The target is a HIRAN domain-containing protein from Sphingomonas. The site addressed here lies mostly on its strands and adjoining loops, where small and hydrophobic residues mix with charged ones.

Target sequence: MSKIYPVGVVGERNYQASIGRCRAGERVYICHEPDNPYDDMALKVETAGGETIGYIARSSWLRDAIHEQGRGATATIFNIAAGDTGLLGVVLHVTLTDDDIRERSYEAAPIEKAQNSGGLGGFVRRLLR

Starting minibinder, 63 residues: SPREEFRAALRRAPPSEWGAAAKRVAASIRRRDPGLEVEVFQAEHFLSIKIDDGPSLFFEEDQ

In silico complex, binder last:
């Protein structure tokens, strides 16, 4: 049986509405974001509907597994909970795979670009935190 | 470090007290460094802690 790892999502402050539409057990996708102007190695977390719910932390072991070891990853939402200040947080259950996650990225976000109403400004503030 | 403060406090506490202990540590850190974003997420059988955009700390109850 493959090992399952808990992985926290970061940047969630900018995606509270999207997270609020999610449920535990839901399949989500870890995607490369090479067009990110602040971190071209960013790993974005998207819903099946193409909504962003946050990122994998820059210093996470998962970034090394994907970028340095060439592993793929599958993820489900393990837990959505309000923190002690009321902020919704997400913990994923992640399994490493041998598949390249870049191919999953194209399949997982077919409509995401049509809703670029937040602009780069909001996106930039979250990545810099 | 804040991560080590959480680890030290929760190592000494039984799981039933983890939520309260983590919140006390978080409040202390917020008082000392108001610019540091700290959040304690408590679920039924585990607790996670986030500090700024760093990797989460996890504490899980033995089954």
């Amino acid at each position: 049986m493959s090992k399952i790892y808990p992985v926290g999502v970061v940047g969630e402050r900018n995606y509270q509405a999207s997270i609020g539409r999610c449920r535990a057990g839901e399949r989500v996708y870890i995607c490369h974001e090479p067009d990110n102007p602040y971190d071209d190695m960013a790993l974005k977390v998207e819903t099946a509907g193409g909504e962003t719910i946050g990122y994998i932390a820059r210093s996470s072991w998962l970034r090394d597994a994907i970028h340095e070891q060439g592993r793929g990853a599958t993820a489900t939402i393990f837990n959505i909970a309000a923190g002690d200040t009321g902020l919704l947080g997400v913990v994923l259950h992640v399994t490493l795979t041998d598949d390249d996650i870049r191919e999953r990225s194209y399949e997982a976000a077919p409509i995401e670009k049509a809703q670029n109403s937040g602009g780069l400004g909001g996106f930039v503030r979250r990545l810099l935190r | 470090s804040p991560r080590e403060e959480f680890r030290a406090a929760l190592r000494r506490a039984p799981p039933s007290e983890w939520g309260a202990a983590a919140k006390r540590v978080a409040a202390s850190i917020r008082r000392r460094d108001p610019g540091l974003e700290v959040e304690v997420f408590q679920a039924e059988h585990f607790l996670s802690i986030k500090i700024d955009d760093g990797p989460s700390l996890f504490f899980e109850e033995d089954q």

At the start, the binder's first strand lay against the target's stretch from A82 to G89, with binder V40 hydrogen bonded backbone to backbone with target D84. Other parts of the binder reached target P6 to R13, A57, S59, F78, N79 and V91. Each trial mutated the running best and was compared with it. All structures and outcomes here were computed, and none was confirmed by experiment.

## Trial 1: Positions 38 and 41

V38->H and F41->R changed the binder's first strand, where V38 grazed target D84 and F41 rested on target A82, G83 and G89. The modelled interaction became much weaker, and the binder could not be placed reliably. A patch of such small residues probably suits a flat ring better than a charged chain, though either mutation could be responsible.

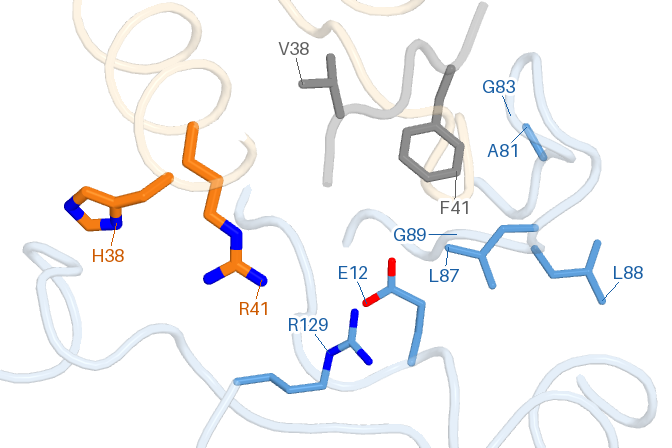
F41->R and V38->H laid onto the earlier pose near target G83, L87 and G89, with old side chains gray, new ones orange and target residues blue. Dashes in these pictures mark polar contacts in a single prediction; the text goes by what most predictions agree on, which may be fewer bonds.

## Trial 2: Positions 53 and 54

D53->G and G54->E altered a binder loop in which D53 lay against target V10, while G54 skimmed target V10 and A57. The modelled interaction weakened. G53 only brushed target S59, and E54 target A57. Losing the V10 contact, or changing the loop's flexibility by moving its glycine, may have been the cost.

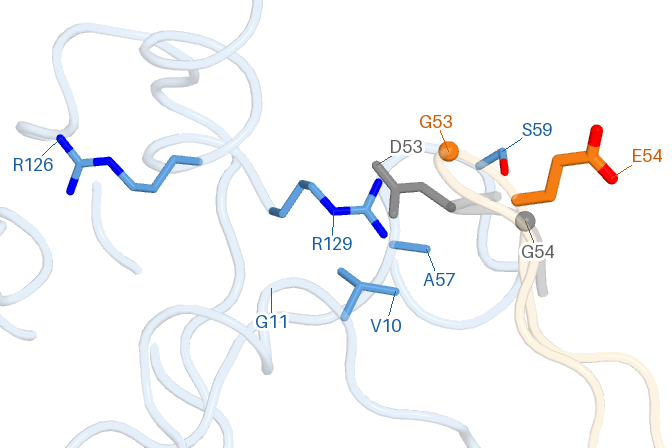
D53->G and G54->E beside target V10, A57 and S59.

## Trial 3: Position 39

E39->D shortened a first-strand side chain that lay against target G83, T85 and L87. Although near the like charge of target D84, E39 hydrogen bonded to T85 and to the backbone of D84 and T85. The modelled interaction got weaker. D39 held on to T85 but lost the other packing and the D84 bond, and binder K23 left D84. Aspartate seems too short to span this stretch.

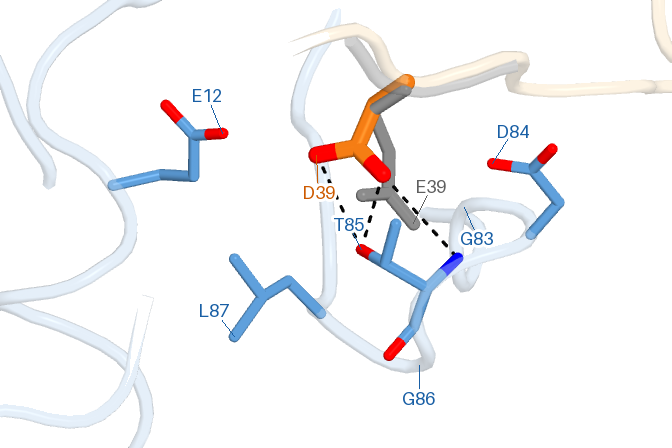
E39->D beside target G83, D84, T85 and L87.

## Trial 4: Positions 23 and 54

K23->R, in the binder's second helix, came with G54->E in the loop. K23 had leaned on target D84, and G54 had skimmed target V10 and A57. The modelled interaction grew stronger, and both mutations were carried forward. The new residues made the same contacts as the old, but binder K50 gained a hydrogen bond to the backbone of target V9 and packing against V10. The benefit may therefore be indirect, and neither mutation can be credited alone.

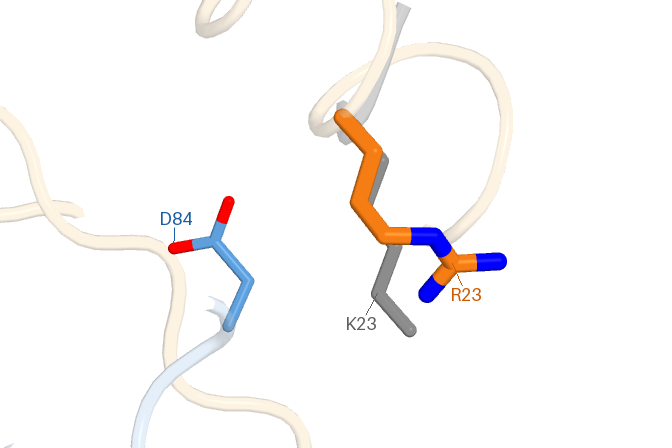
K23->R beside target D84.

## Trial 5: Positions 55 and 58

P55->N replaced a loop proline that sat on target A57, S59 and S60, and F58->L replaced a third-strand ring that covered target P6, V7 and V91. The result was a much weaker modelled interaction, with no dependable placement. Proline stiffens a loop, and phenylalanine offers more hydrophobic surface than leucine, so either loss could have mattered.

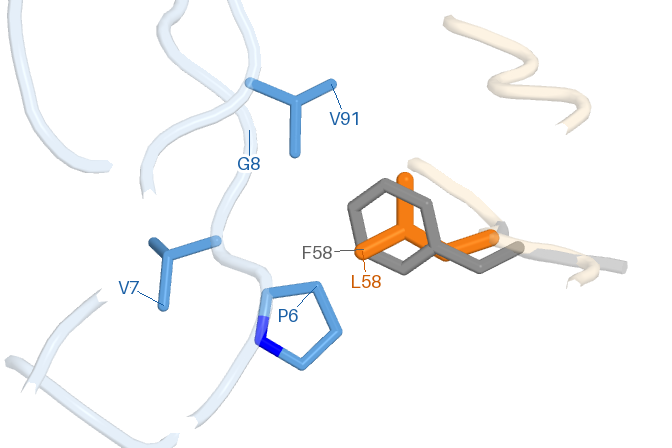
F58->L beside target P6, V7 and V91.

## Trial 6: Positions 46 and 53

F46->T and D53->I changed two binder loops. F46 had touched target F78, N79 and V91, and D53 target V10. The modelled interaction weakened sharply, leaving the binder's position uncertain. Threonine probably cannot replace a large ring on a mostly hydrophobic patch, although the isoleucine may also have hurt.

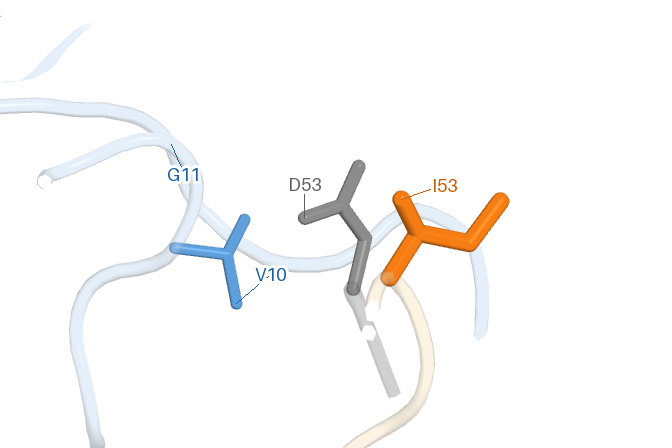
D53->I laid onto the earlier pose beside target V10 and G11.

## Trial 7: Position 39 again

E39->D was repeated in the binder now carrying R23 and E54, where E39 still spanned target G83, D84, T85 and L87. Again the modelled interaction was weaker. This time D39 kept the hydrogen bonds and lost only the packing on L87, suggesting that glutamate's extra reach matters in itself.

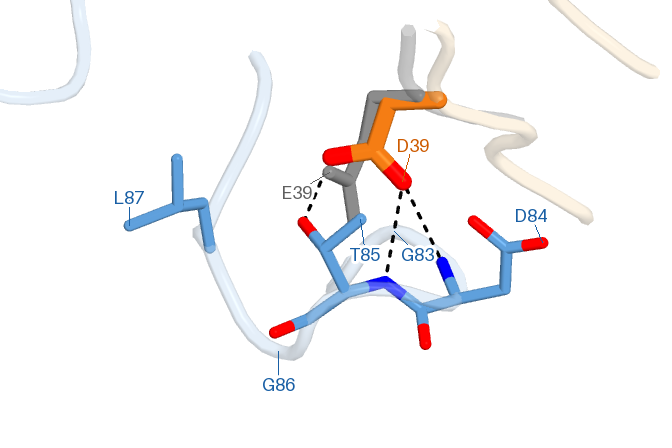
E39->D with target residues G83 to L87.

## Trial 8: Positions 39 and 41

E39->V and F41->L put aliphatic side chains on the first strand, where E39 had hydrogen bonded to target D84 and T85, and F41 had covered target A82, G83 and G89. The modelled interaction became far weaker, and no trustworthy arrangement emerged. Valine's side chain cannot hydrogen bond and leucine lacks a flat face, so both are plausible causes.

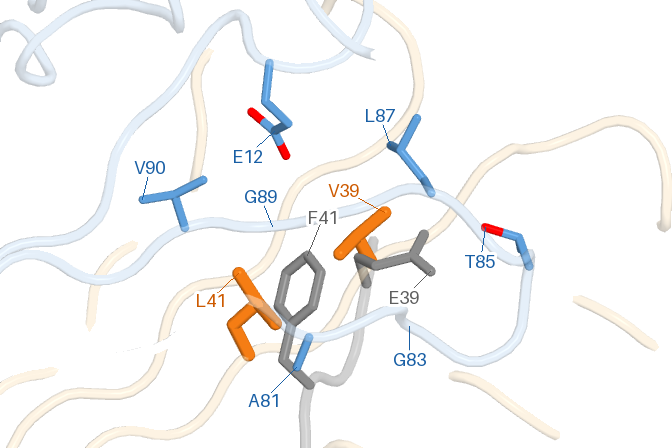
E39->V and F41->L near target G83, T85, L87 and G89.

## Trial 9: Positions 37 and 39

E37->W replaced a loop residue salt-bridged to target R13, while E39->H replaced the hydrogen-bonding partner of target D84 and T85. A much weaker modelled interaction followed, without a reliable pose. Tryptophan cannot form the salt bridge, and histidine may fit poorly where a flexible glutamate lay, but their effects were not separated.

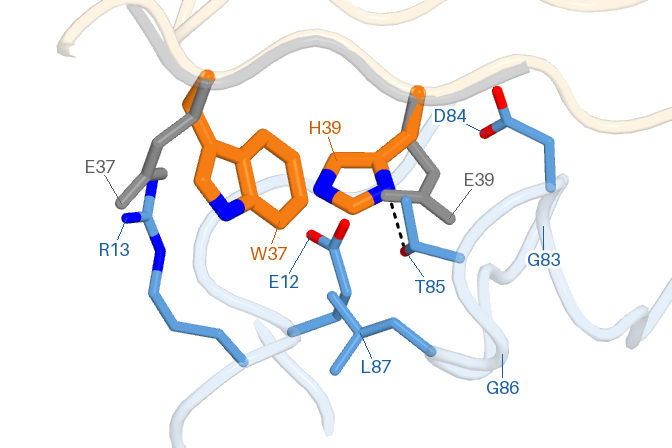
E37->W and E39->H near target R13, D84 and T85.

## Trial 10: Positions 46 and 50

F46->S was paired with K50->F. F46 had rested on target F78, N79 and V91. K50, on the second strand, had bonded to the backbone of target V9, touched V10 and formed a salt bridge with E12. The modelled interaction was far weaker, and the binder's placement became doubtful. Each mutation probably mismatched its surroundings, with a small polar group facing hydrophobic residues and a nonpolar ring facing a charge.

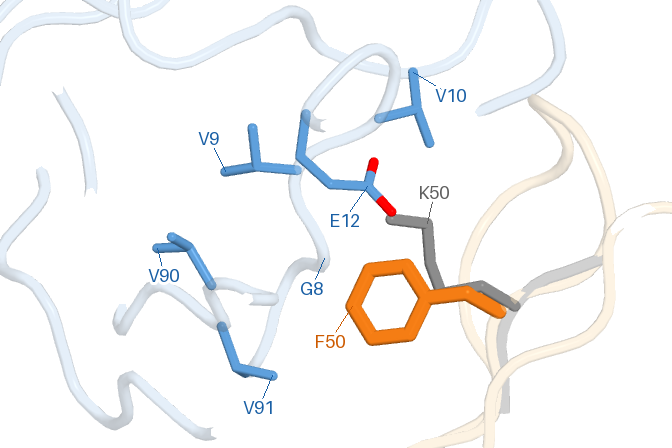
K50->F beside target V9, V10 and E12.

## Trial 11: Position 41

F41->L was now made alone, changing the ring that lay over target A82, G83 and G89. The modelled interaction weakened greatly, and no convincing pose remained. Hydrophobicity alone was evidently not enough here. Glycines leave the target's backbone exposed, and an aromatic face probably lies on it better than a branched side chain does.

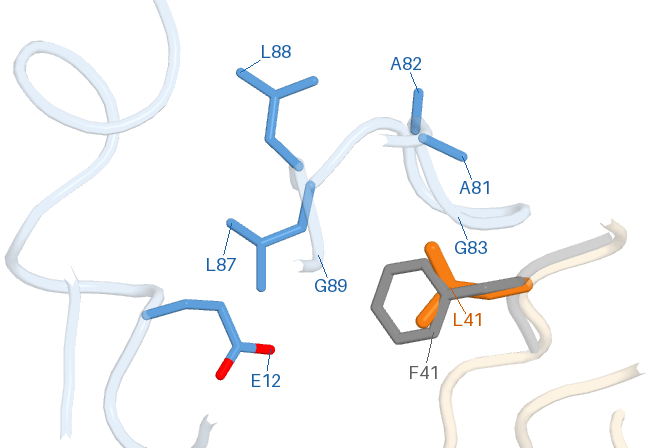
F41->L beside target A82, G83 and G89.

## Trial 12: Position 43

A43->H enlarged a binder loop residue that had only grazed target N79. The modelled interaction strengthened, and H43 joined the running best. The histidine hydrogen bonded to N79 and lay against it and target A81. Binder F41 also gained target A81 and L87, while binder F46 lost N79. Histidine probably helped by reaching a polar partner with which alanine's methyl group could not bond.

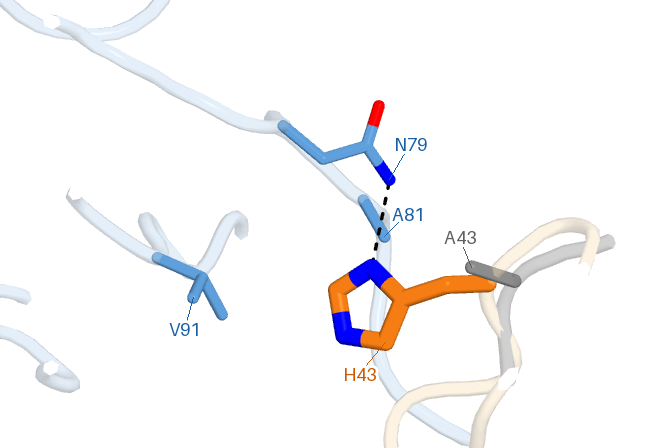
A43->H near target N79 and A81, with the old binder laid onto the new pose.

## Trial 13: Position 23

R23->F replaced the helix arginine that leaned on target D84. This made the modelled interaction weaker. F23 still touched D84, so the contacts alone do not explain the result. A positive side chain, whether lysine or arginine, probably suits this acidic neighbour better.

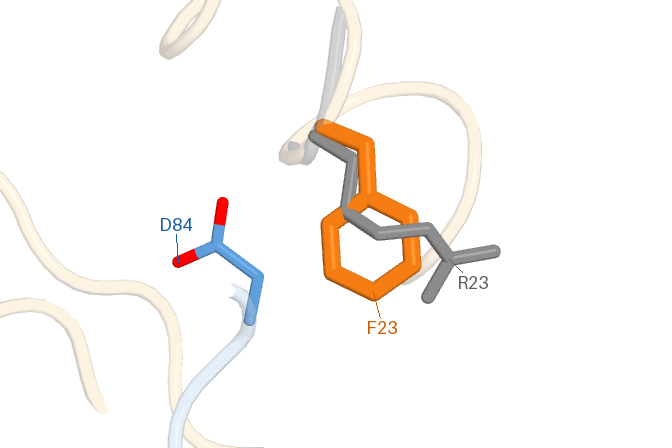
R23->F beside target D84, with the old binder laid onto the new pose.

## Trial 14: Positions 36 and 55

L36->F and P55->K changed two loop residues. L36 had no lasting contact with the target, whereas P55 sat on target A57, S59 and S60. The modelled interaction became much weaker, and the binder shifted. F36 found no steady partner, K55 lay near the positive target R129, and binder D53 left target V10 to bond with the backbone of G11, close to the negative E12. Lost proline packing and like-charge repulsion are likely causes, though F36 may have contributed.

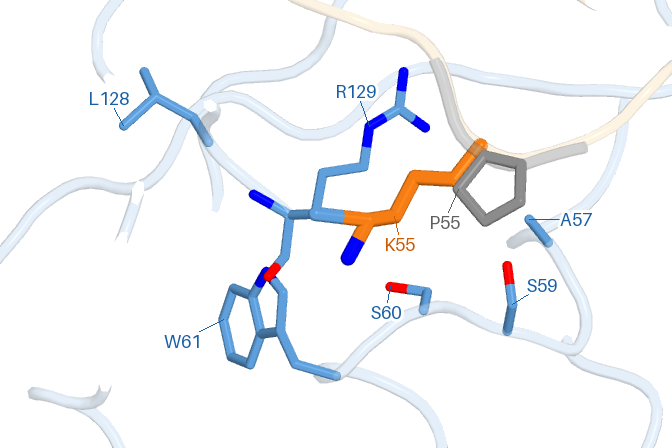
P55->K near target A57, S59, S60 and R129, with the old binder laid onto the new pose.

## Trial 15: Glycine at position 39

E39->G removed the side chain that spanned target G83, D84, T85 and L87. The modelled interaction came out weaker. G39 scarcely reached D84, binder F41 lost target L87, and binder K50 lost target V10. Beyond making its own hydrogen bonds, the glutamate may help seat the rest of the interface.

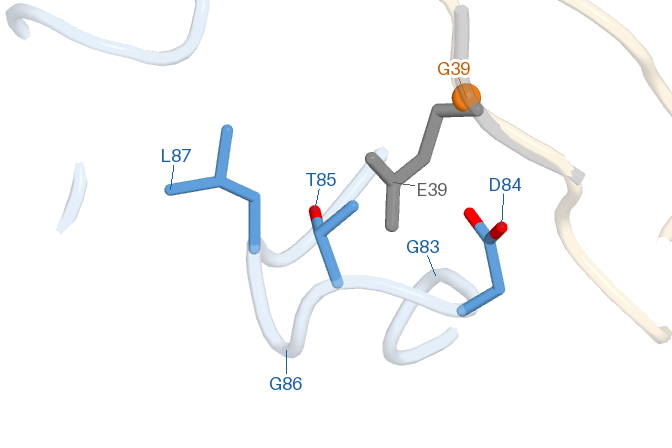
E39->G beside target G83, D84, T85 and L87.

## Trial 16: Position 50

K50->R exchanged one positive residue for another on the second strand, where lysine engaged target V10, E12 and the backbone of V9. The modelled interaction became much stronger, and the mutation was kept. R50 had the same partners, while binder F41 gained target L88 and binder D53 lost target V10. These small changes do not readily explain so large a gain. Arginine's broad guanidinium group may bridge the backbone and the carboxylate with better geometry.

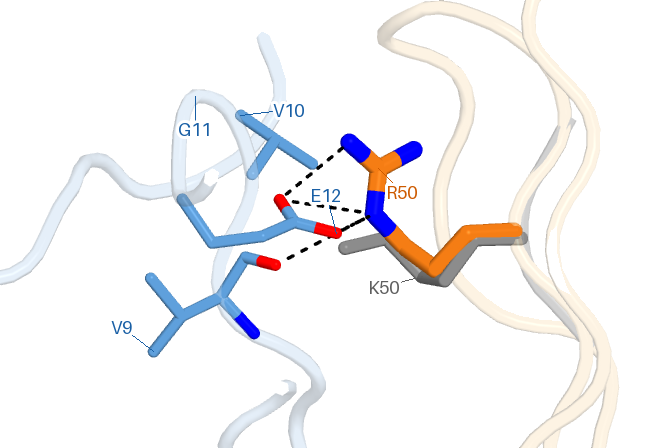
K50->R beside target V9, V10 and E12.

## Trial 17: Position 37

E37->K reversed the charge of the loop residue paired with target R13. The modelled interaction got weaker. K37 still lay against R13, but the salt bridge was gone. That loss probably outweighed the packing regained by binder H43 on target A81 and binder D53 on target V10.

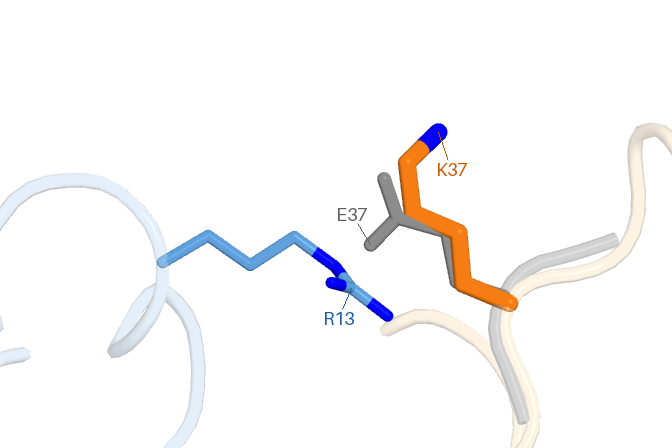
E37->K beside target R13.

## The resulting design

The overall best carried K23->R, A43->H, K50->R and G54->E. Its interface was confidently predicted, and its modelled interaction was much stronger than that of the starting design.

Final sequence: SPREEFRAALRRAPPSEWGAAARRVAASIRRRDPGLEVEVFQHEHFLSIRIDDEPSLFFEEDQ

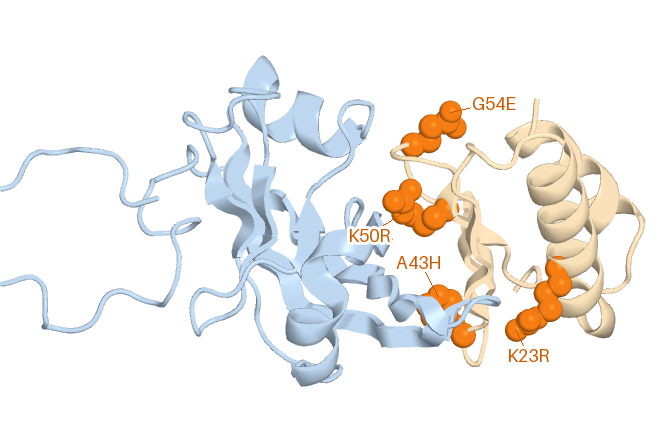
The final complex, with the target pale blue, the binder pale orange and side chains that differ from the start as orange spheres.

## What this target wants

The predictions favor a binder strand laid along target A81 to G89, with phenylalanine at binder position 41 over the glycine-rich surface and glutamate at 39 reaching target D84, T85 and L87. Nearby, they favor histidine at binder position 43 to hydrogen bond with target N79.

They also favor complementary charges: arginine rather than lysine at binder position 50 for target E12 and the V9 backbone, glutamate at 37 for target R13, and a positive residue at 23 beside target D84. Binder R30 and V40 also held D84, but were never varied. Binder F46, P55 and F58 appear worth keeping for their packing, although each was changed only alongside another mutation.

The predictions argue against replacing the binder's ring at 41, even with leucine, shortening or removing the side chain at 39, putting phenylalanine at 23, or reversing the charge at 37.